# Reshaping a minibinder for the metallopeptidase ImmA

The starting design was a 67-residue minibinder with two helices and a short C-terminal strand, modelled against the metallopeptidase ImmA from Bacillota.

Target sequence: MDIKLHIKRLFKQHKTLNPYELANALGIIVHRMDLGNTRGFCYNTRRVKQVFLSDSLSDWTEKFVLAHEIGHLIMHPKHNAPFLQSTFFSMDRYEIEANKFAVELIITDADLQEHWEYTIDEWAMYYGLPREIIELRFR

Starting binder: MRISPEIYESALEDLKRRIRSVRRRRERGEIDEDEAKKLRKLVILDFVIFVAIVDDDDDDFVIYFFF

Predicted complex (target, then binder):
Amino acid sequence: MDIKLHIKRLFKQHKTLNPYELANALGIIVHRMDLGNTRGFCYNTRRVKQVFLSDSLSDWTEKFVLAHEIGHLIMHPKHNAPFLQSTFFSMDRYEIEANKFAVELIITDADLQEHWEYTIDEWAMYYGLPREIIELRFR
Amino acid sequence: MRISPEIYESALEDLKRRIRSVRRRRERGEIDEDEAKKLRKLVILDFVIFVAIVDDDDDDFVIYFFF
């Protein structure tokens, strides 16, 4: 799947890659609440797209989690199987794709060019995100 | 949504209350984190199923969790 093409089309249509603005443009309702150690969840009925975010996330982590859940709502529609029946393989693949979507959305080309000299560890510190998540942006 | 705002907000408040209850049981040592995670999944599933059924849209939903 060409996630970069999805991002390009979203920007062309909505004129933003900011996850909060994009959620609003896509009609996604965003809630914040105590979710314990769960970072977020989303669901999509025929009429409603909703994202629930943990209220304990740092600013960049919240942005990443929101972008991740938007990725599911765009790329992983219900007709591919009910996700309440977990198969570890399909769950892992979809999560990798959602993570890739999220980093492509929030780690901009402008940032990469402004700090072209940064190492992966420096990028991880800049965004406050794990190294393995940052690495997805460069693959 | 077909669900009334009042019914939806009540369901949302019940979700919040049940999540907080799981957290308290975890903090008191009555359950461990693996059990808490399973219970949070079930509580969230109950909420989504309730909303889908009341909204008369019960055959076309999907949930994704991020842990």
């Amino acid at each position: 799947m060409d996630i970069k093409l999805h991002i390009k089309r979203l920007f062309k249509q909505h004129k933003t890659l900011n996850p909060y603005e994009l959620a609003n443009a896509l009609g996604i309702i965003v809630h914040r609440m105590d979710l314990g150690n769960t970072r977020g969840f989303c669901y999509n009925t025929r009429r409603v797209k909703q994202v629930f975010l943990s209220d304990s996330l740092s600013d960049w982590t919240e942005k990443f989690v929101l972008a991740h859940e938007i990725g599911h709502l765009i790329m992983h529609p219900k007709h591919n199987a009910p996700f309440l029946q977990s198969t570890f393989f399909s769950m892992d693949r979809y999560e990798i794709e959602a993570n890739k979507f999220a980093v492509e959305l929030i780690i901009t080309d402008a940032d990469l060019q402004e700090h072209w000299e940064y190492t992966i560890d420096e990028w991880a510190m800049y965004y406050g995100l794990p190294r393995e998540i940052i690495e997805l942006r460069f693959r | 949504m077909r669900i009334s705002p009042e019914i939806y907000e009540s369901a949302l408040e019940d979700l919040k209350r049940r999540i907080r209850s799981v957290r308290r049981r975890r903090e008191r040592g009555e359950i461990d984190e693996d059990e808490a995670k399973k219970l949070r999944k079930l509580v969230i599933l109950d909420f989504v199923i309730f909303v889908a059924i009341v909204d008369d849209d019960d055959d076309d939903f999907v949930i994704y969790f991020f842990f």

The binder's strand paired with a target strand: V62, Y64 and F66 made backbone hydrogen bonds to target N44, C42, G40 and R39. The first helix lay against target H31, M33 and F52, and the second covered target F41 and Y43. All structures and binding effects here, however plausible, were computed rather than measured.

Each mutant was compared with the reference, meaning the best design up to that point, initially the starting design.

## L to R at position 15, Y to F at position 64

The predicted effect was strongly negative. In the reference, binder L15 rested on target M33, while binder Y64 sat among target C42, H72, H76 and Y94 and hydrogen-bonded to the H76 backbone. The mutant could not be placed reliably, so the new charge and the missing hydroxyl were only possible causes.

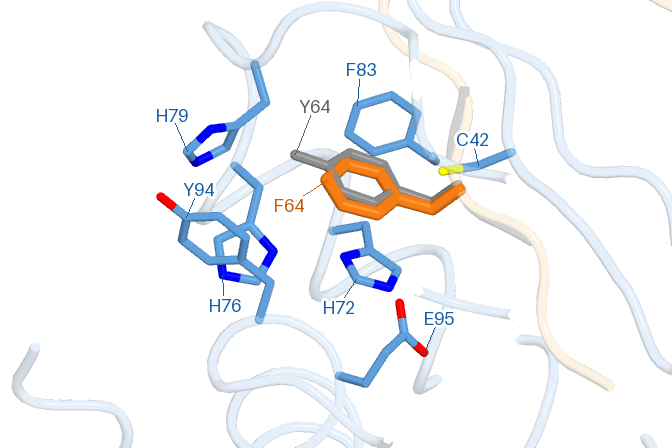
Y to F at position 64 (old side chain gray, new orange), with target C42, H72, H76 and Y94 in blue. Throughout, dashed lines are the polar contacts of just the one model drawn; the text goes by what most predictions agree on, which may be fewer bonds.

## F to S at position 66

This swap was predicted to destabilize the complex. Binder F66 had nestled against target R39, F64, V65 and H68. Serine kept the strand pairing and added a hydrogen bond to target E69, which apparently could not make up for the ring.

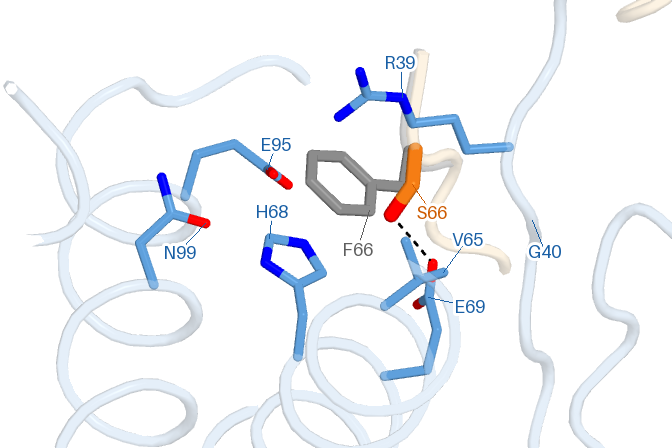
F to S at position 66, near target R39, V65, H68 and E69.

## F to Y at position 61, F to K at position 65

The pair had a large negative predicted effect. Binder F61 had leaned on target T45 and binder F65 on target F41, but their replacements only grazed the target. The binder shifted and lost some first-helix packing. Lysine may have been a poor partner for an aromatic surface.

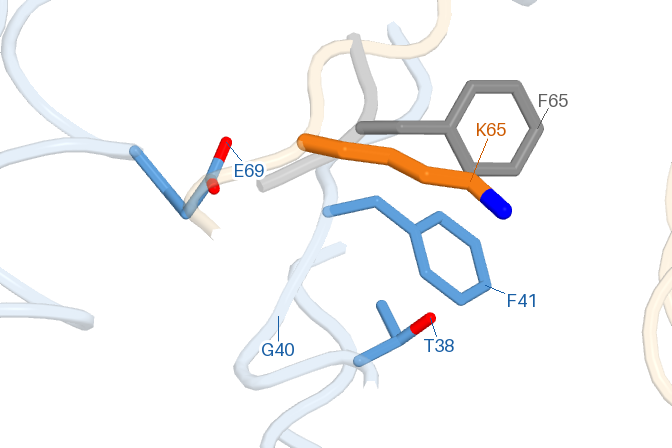
F to K at position 65, beside target G40, F41 and E69.

## E to S at position 33, D to A at position 60

The predicted effect was negative. Binder S33 no longer held target N37, and binder A60 replaced a salt bridge to target K78 with a backbone hydrogen bond. Shortening either acidic side chain could have been responsible.

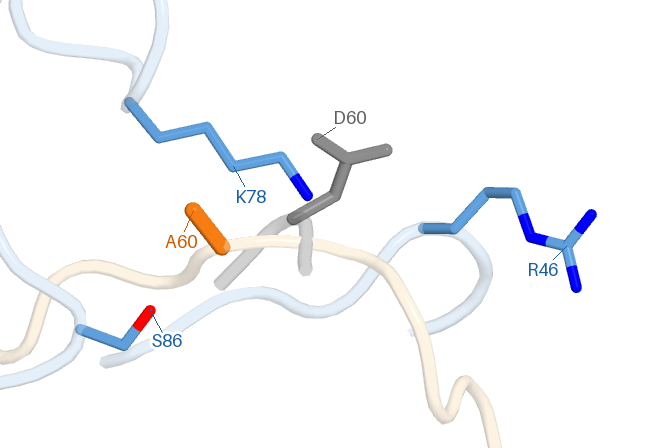
D to A at position 60, with target R46, K78 and S86.

## E to Q at position 33, L to V at position 45

Predicted stability was essentially unchanged, and the reference stayed. Binder V45 gained contact with target F88, while binder Q33 loosened from target N37 and binder V62 lost its backbone bond to target N44. Gains and losses may have cancelled.

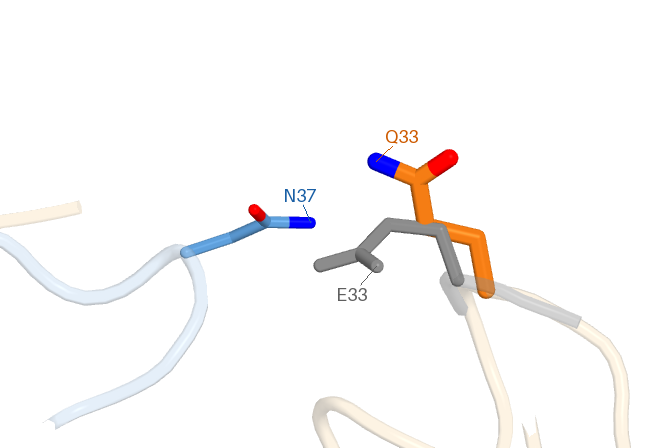
E to Q at position 33, next to target N37.

## F to G at position 66

Glycine was predicted to destabilize the complex greatly. The ring's packing vanished, as did the backbone bond to target R39, and the binder shifted. Glycine fared worse than serine, perhaps because it also made the strand more flexible.

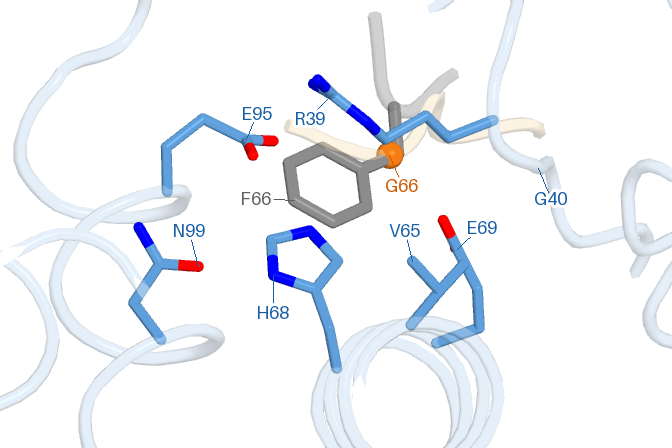
F to G at position 66, near target R39, G40, V65 and H68.

## K to L at position 16, I to F at position 63

The predicted effect was strongly negative. Binder K16 had lain on target M33, and binder I63 had skimmed target F41, C42 and Y43. A ring at 63 might have crowded the paired strands, but no dependable bound arrangement emerged to show this.

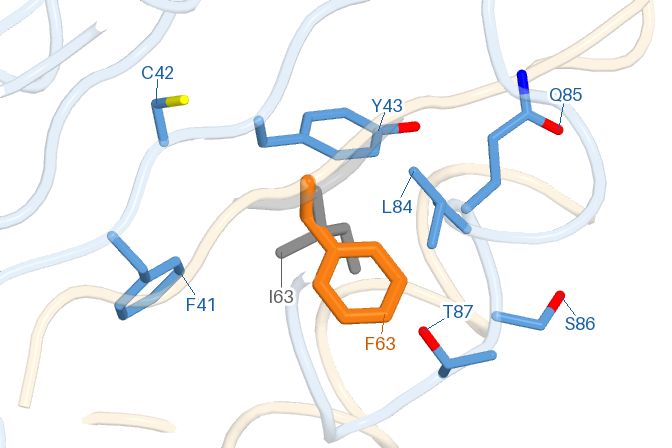
I to F at position 63, with target F41, C42 and Y43.

## R to K at position 23, I to L at position 63

These swaps were predicted to stabilize the complex, and the mutant became the reference. Binder K23 preserved the salt bridge to target D34. Binder L63 settled onto target F41 and Y43, suggesting that leucine's shape fitted these rings better than isoleucine's, although neither swap was tested alone.

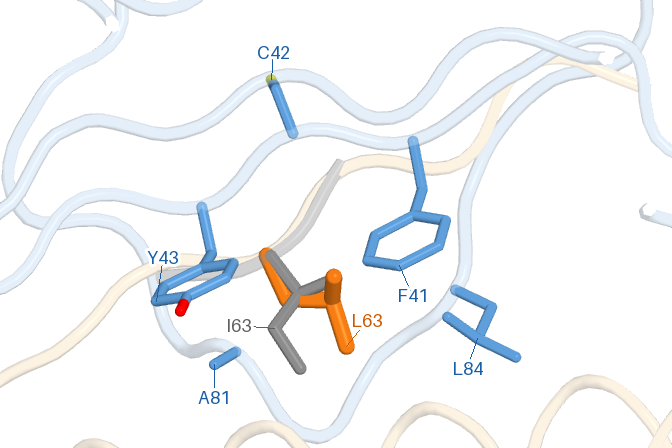
I to L at position 63, with target F41, C42 and Y43.

## K to R at position 23, K to R at position 41

Here the predicted effect was negative. Binder R23 still bridged to target D34, and binder R41 merely brushed target F88. Packing was lost elsewhere, including binder I19 on target L35, but the contacts did not single out either swap.

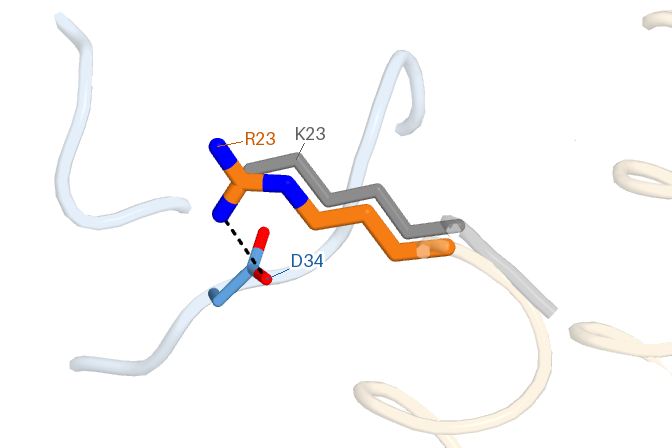
K to R at position 23, beside target D34.

## D to N at position 56, Y to Q at position 64

This mutant was predicted to destabilize the complex severely. Binder D56 had formed salt bridges with target R46 and R47, whereas asparagine made no lasting contact. Binder Q64 found hydrogen bonds to target H68, H72 and S86 but gave up packing against target H72, H76 and Y94. Losing the charge, the ring or both probably mattered.

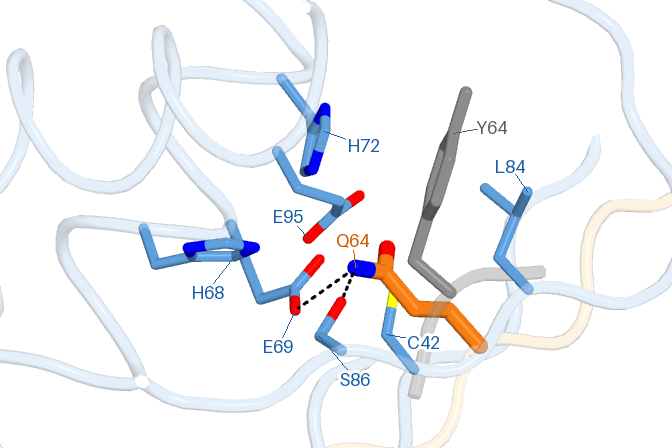
Y to Q at position 64, among target C42, H68, H72 and S86.

## V to T at position 62

The predicted effect was neutral, so valine stayed. Threonine, similar in shape, kept the backbone bond to target N44 and the contact with target H79. It also reached target P77 and K78, while binder L63 slipped off target Y43.

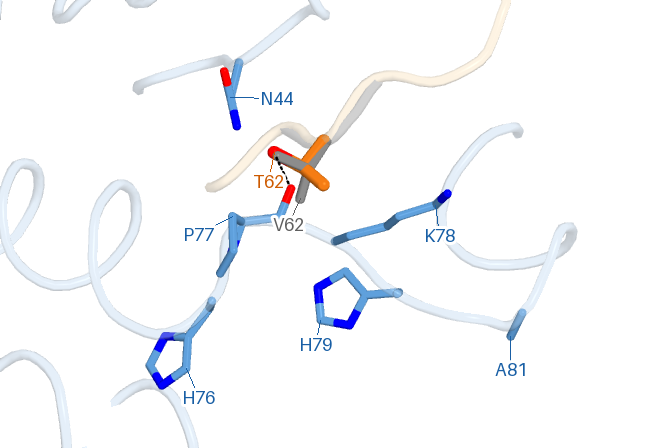
V to T at position 62, near target N44, P77, K78 and H79.

## I to R at position 53

The predicted effect was positive, and the swap was carried forward. Neither residue at this second-helix position held a steady contact with the target, and binder F65 lost its packing on target F41. The contacts did not explain the gain.

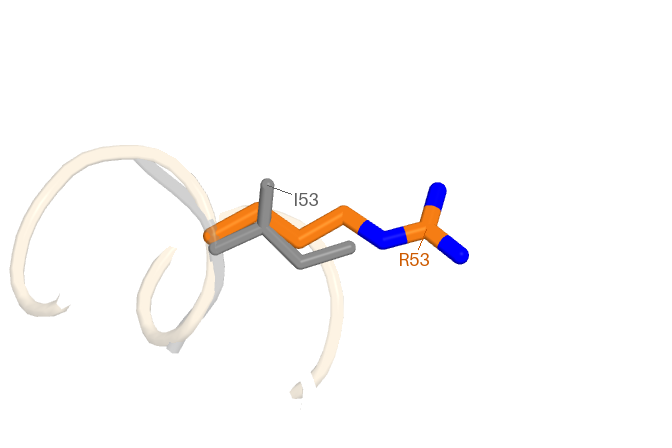
I to R at position 53, with no target residue close enough to draw.

## K to A at position 16, F to I at position 65

Together these were predicted to stabilize the complex, and both entered the reference. Binder A16 largely withdrew from target M33. Binder I65 engaged target F41, which phenylalanine had by then only grazed, so a compact hydrophobic side chain may have fitted better.

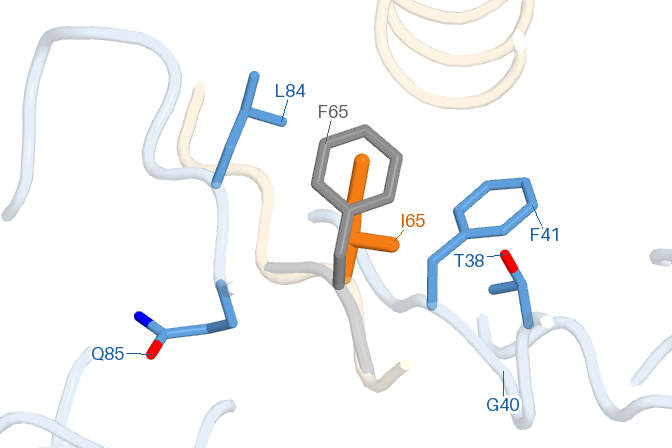
F to I at position 65, beside target T38, G40 and F41.

## Y to W at position 8

Predicted stability hardly moved, and tyrosine was retained. Binder Y8 had hydrogen-bonded to target H31 and Q50. Tryptophan instead lay against both and against target F52, seemingly an even trade of polar bonds for packing.

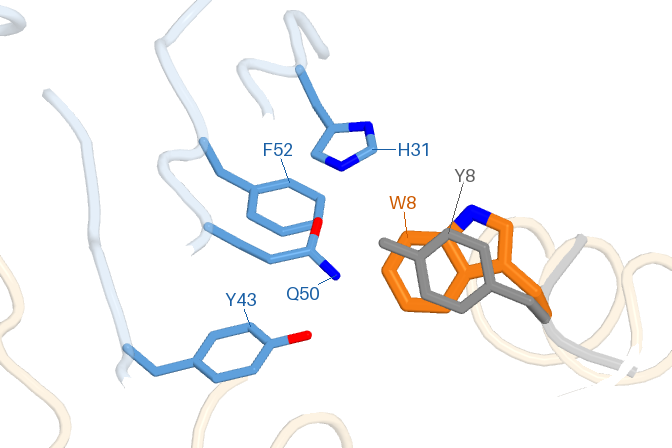
Y to W at position 8, with target H31, Q50 and F52.

## D to S at position 56, F to E at position 67

The predicted effect was positive, making this mutant the reference. Binder S56 exchanged a salt bridge to target R47 for a hydrogen bond to target T45. Where binder F67 had simply rested on target T38, glutamate added a hydrogen bond to it and a backbone bond to target R39. A polar residue plausibly suited this polar edge. Binder L45 and D58 also gained contacts.

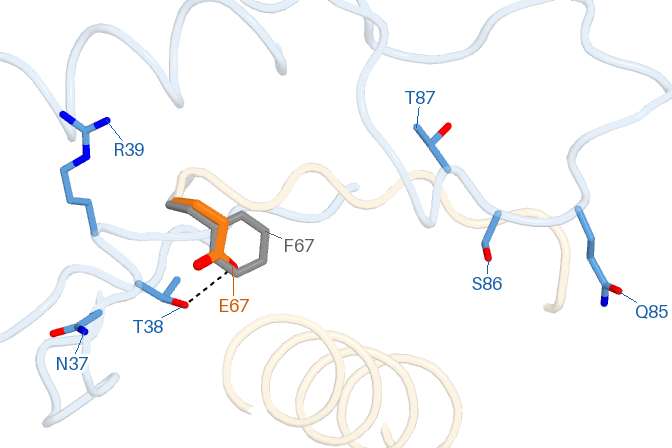
F to E at position 67, near target N37, T38 and R39.

## D to T at position 55, I to H at position 65

A large destabilization of the complex was predicted. Binder T55 lost the backbone hydrogen bond to target R47, and binder H65 scarcely reached target F41. As with lysine, a more polar residue at 65 may have been costly, though a second swap again clouded the cause.

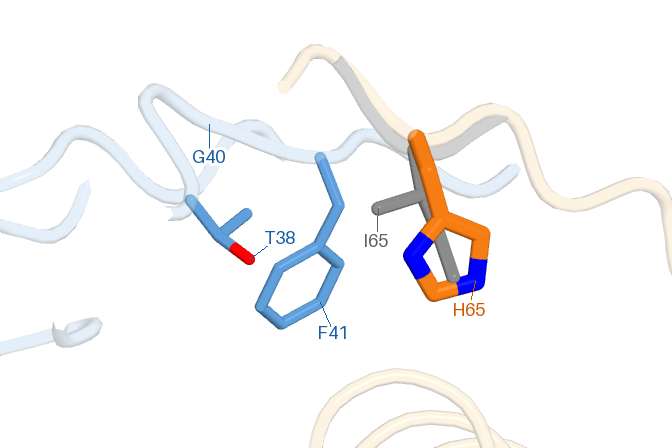
I to H at position 65, beside target T38, G40 and F41.

## S to A at position 56, E to D at position 67

The predicted effect was neutral, and the reference stood. Binder D67 kept the hydrogen bonds to target T38 and R39. Binder A56 still touched target R47 but lost the bond to target T45, which therefore seemed dispensable.

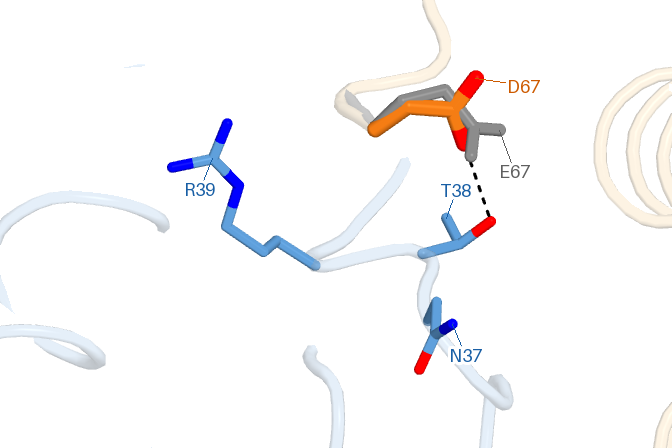
E to D at position 67, near target N37, T38 and R39.

## S to N at position 56, L to S at position 63

These swaps were predicted to destabilize the complex strongly. Binder N56 reproduced serine's contacts with target T45 and R47. Binder S63 gained hydrogen bonds to target C42 and T87 but left target F41. Lost hydrophobic packing was a likely cause, although asparagine at 56 had also appeared in an earlier strongly negative mutant.

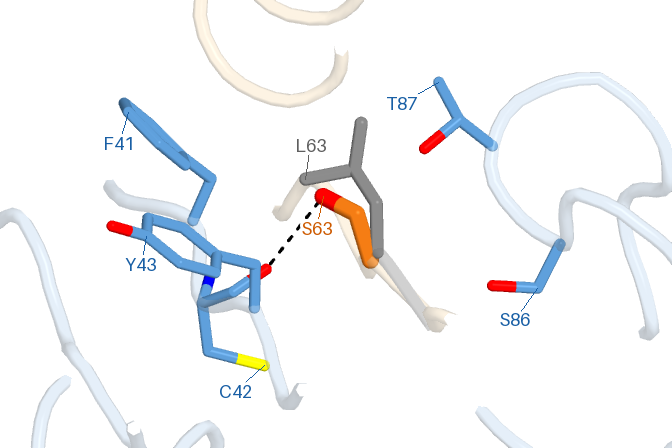
L to S at position 63, with target F41, C42, Y43 and T87.

## The final design and what the target wants

The best design was the reference formed by D to S at position 56 and F to E at position 67. It also carried K to A at position 16, R to K at position 23, I to R at position 53, I to L at position 63 and F to I at position 65. Its interface was modelled confidently, and the predicted effect relative to the start was strongly positive.

Final binder: MRISPEIYESALEDLARRIRSVKRRRERGEIDEDEAKKLRKLVILDFVIFVARVDSDDDDFVLYIFE

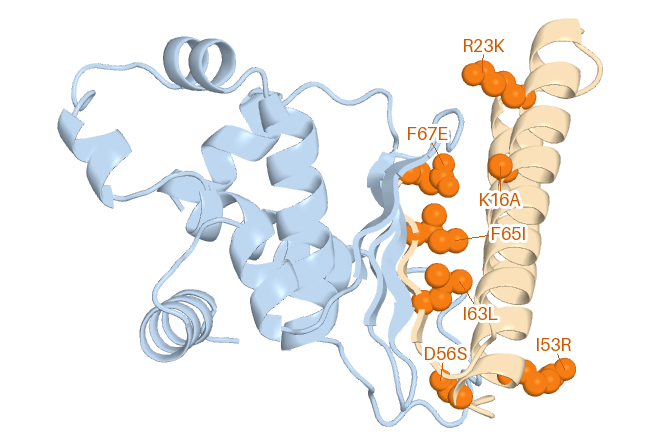
The final complex, with the target pale blue, the binder pale orange and side chains that differ from the start as orange spheres.

The predictions favored a binder strand paired with target R39 through N44 and bearing well-fitted hydrophobic side chains. The clearest case was binder F66, against target F64, V65 and H68, because it was swapped alone. Paired swaps suggested keeping tyrosine at 64 near target H72 and H76, leucine at 63 and isoleucine at 65 on target F41, and an acidic residue at 67 beside target T38.

Around the strand, the favored design kept an aromatic residue at 8, hydrophobic helix faces over target M33, F41 and F52, and a positive charge at 23 opposite target D34. The predictions argued against small residues at 66 and, less directly, against lysine or histidine at 65, phenylalanine or serine at 63, and replacing binder Y64. Along the strand, mutants that traded hydrophobic packing for new hydrogen bonds consistently had lower predicted stability.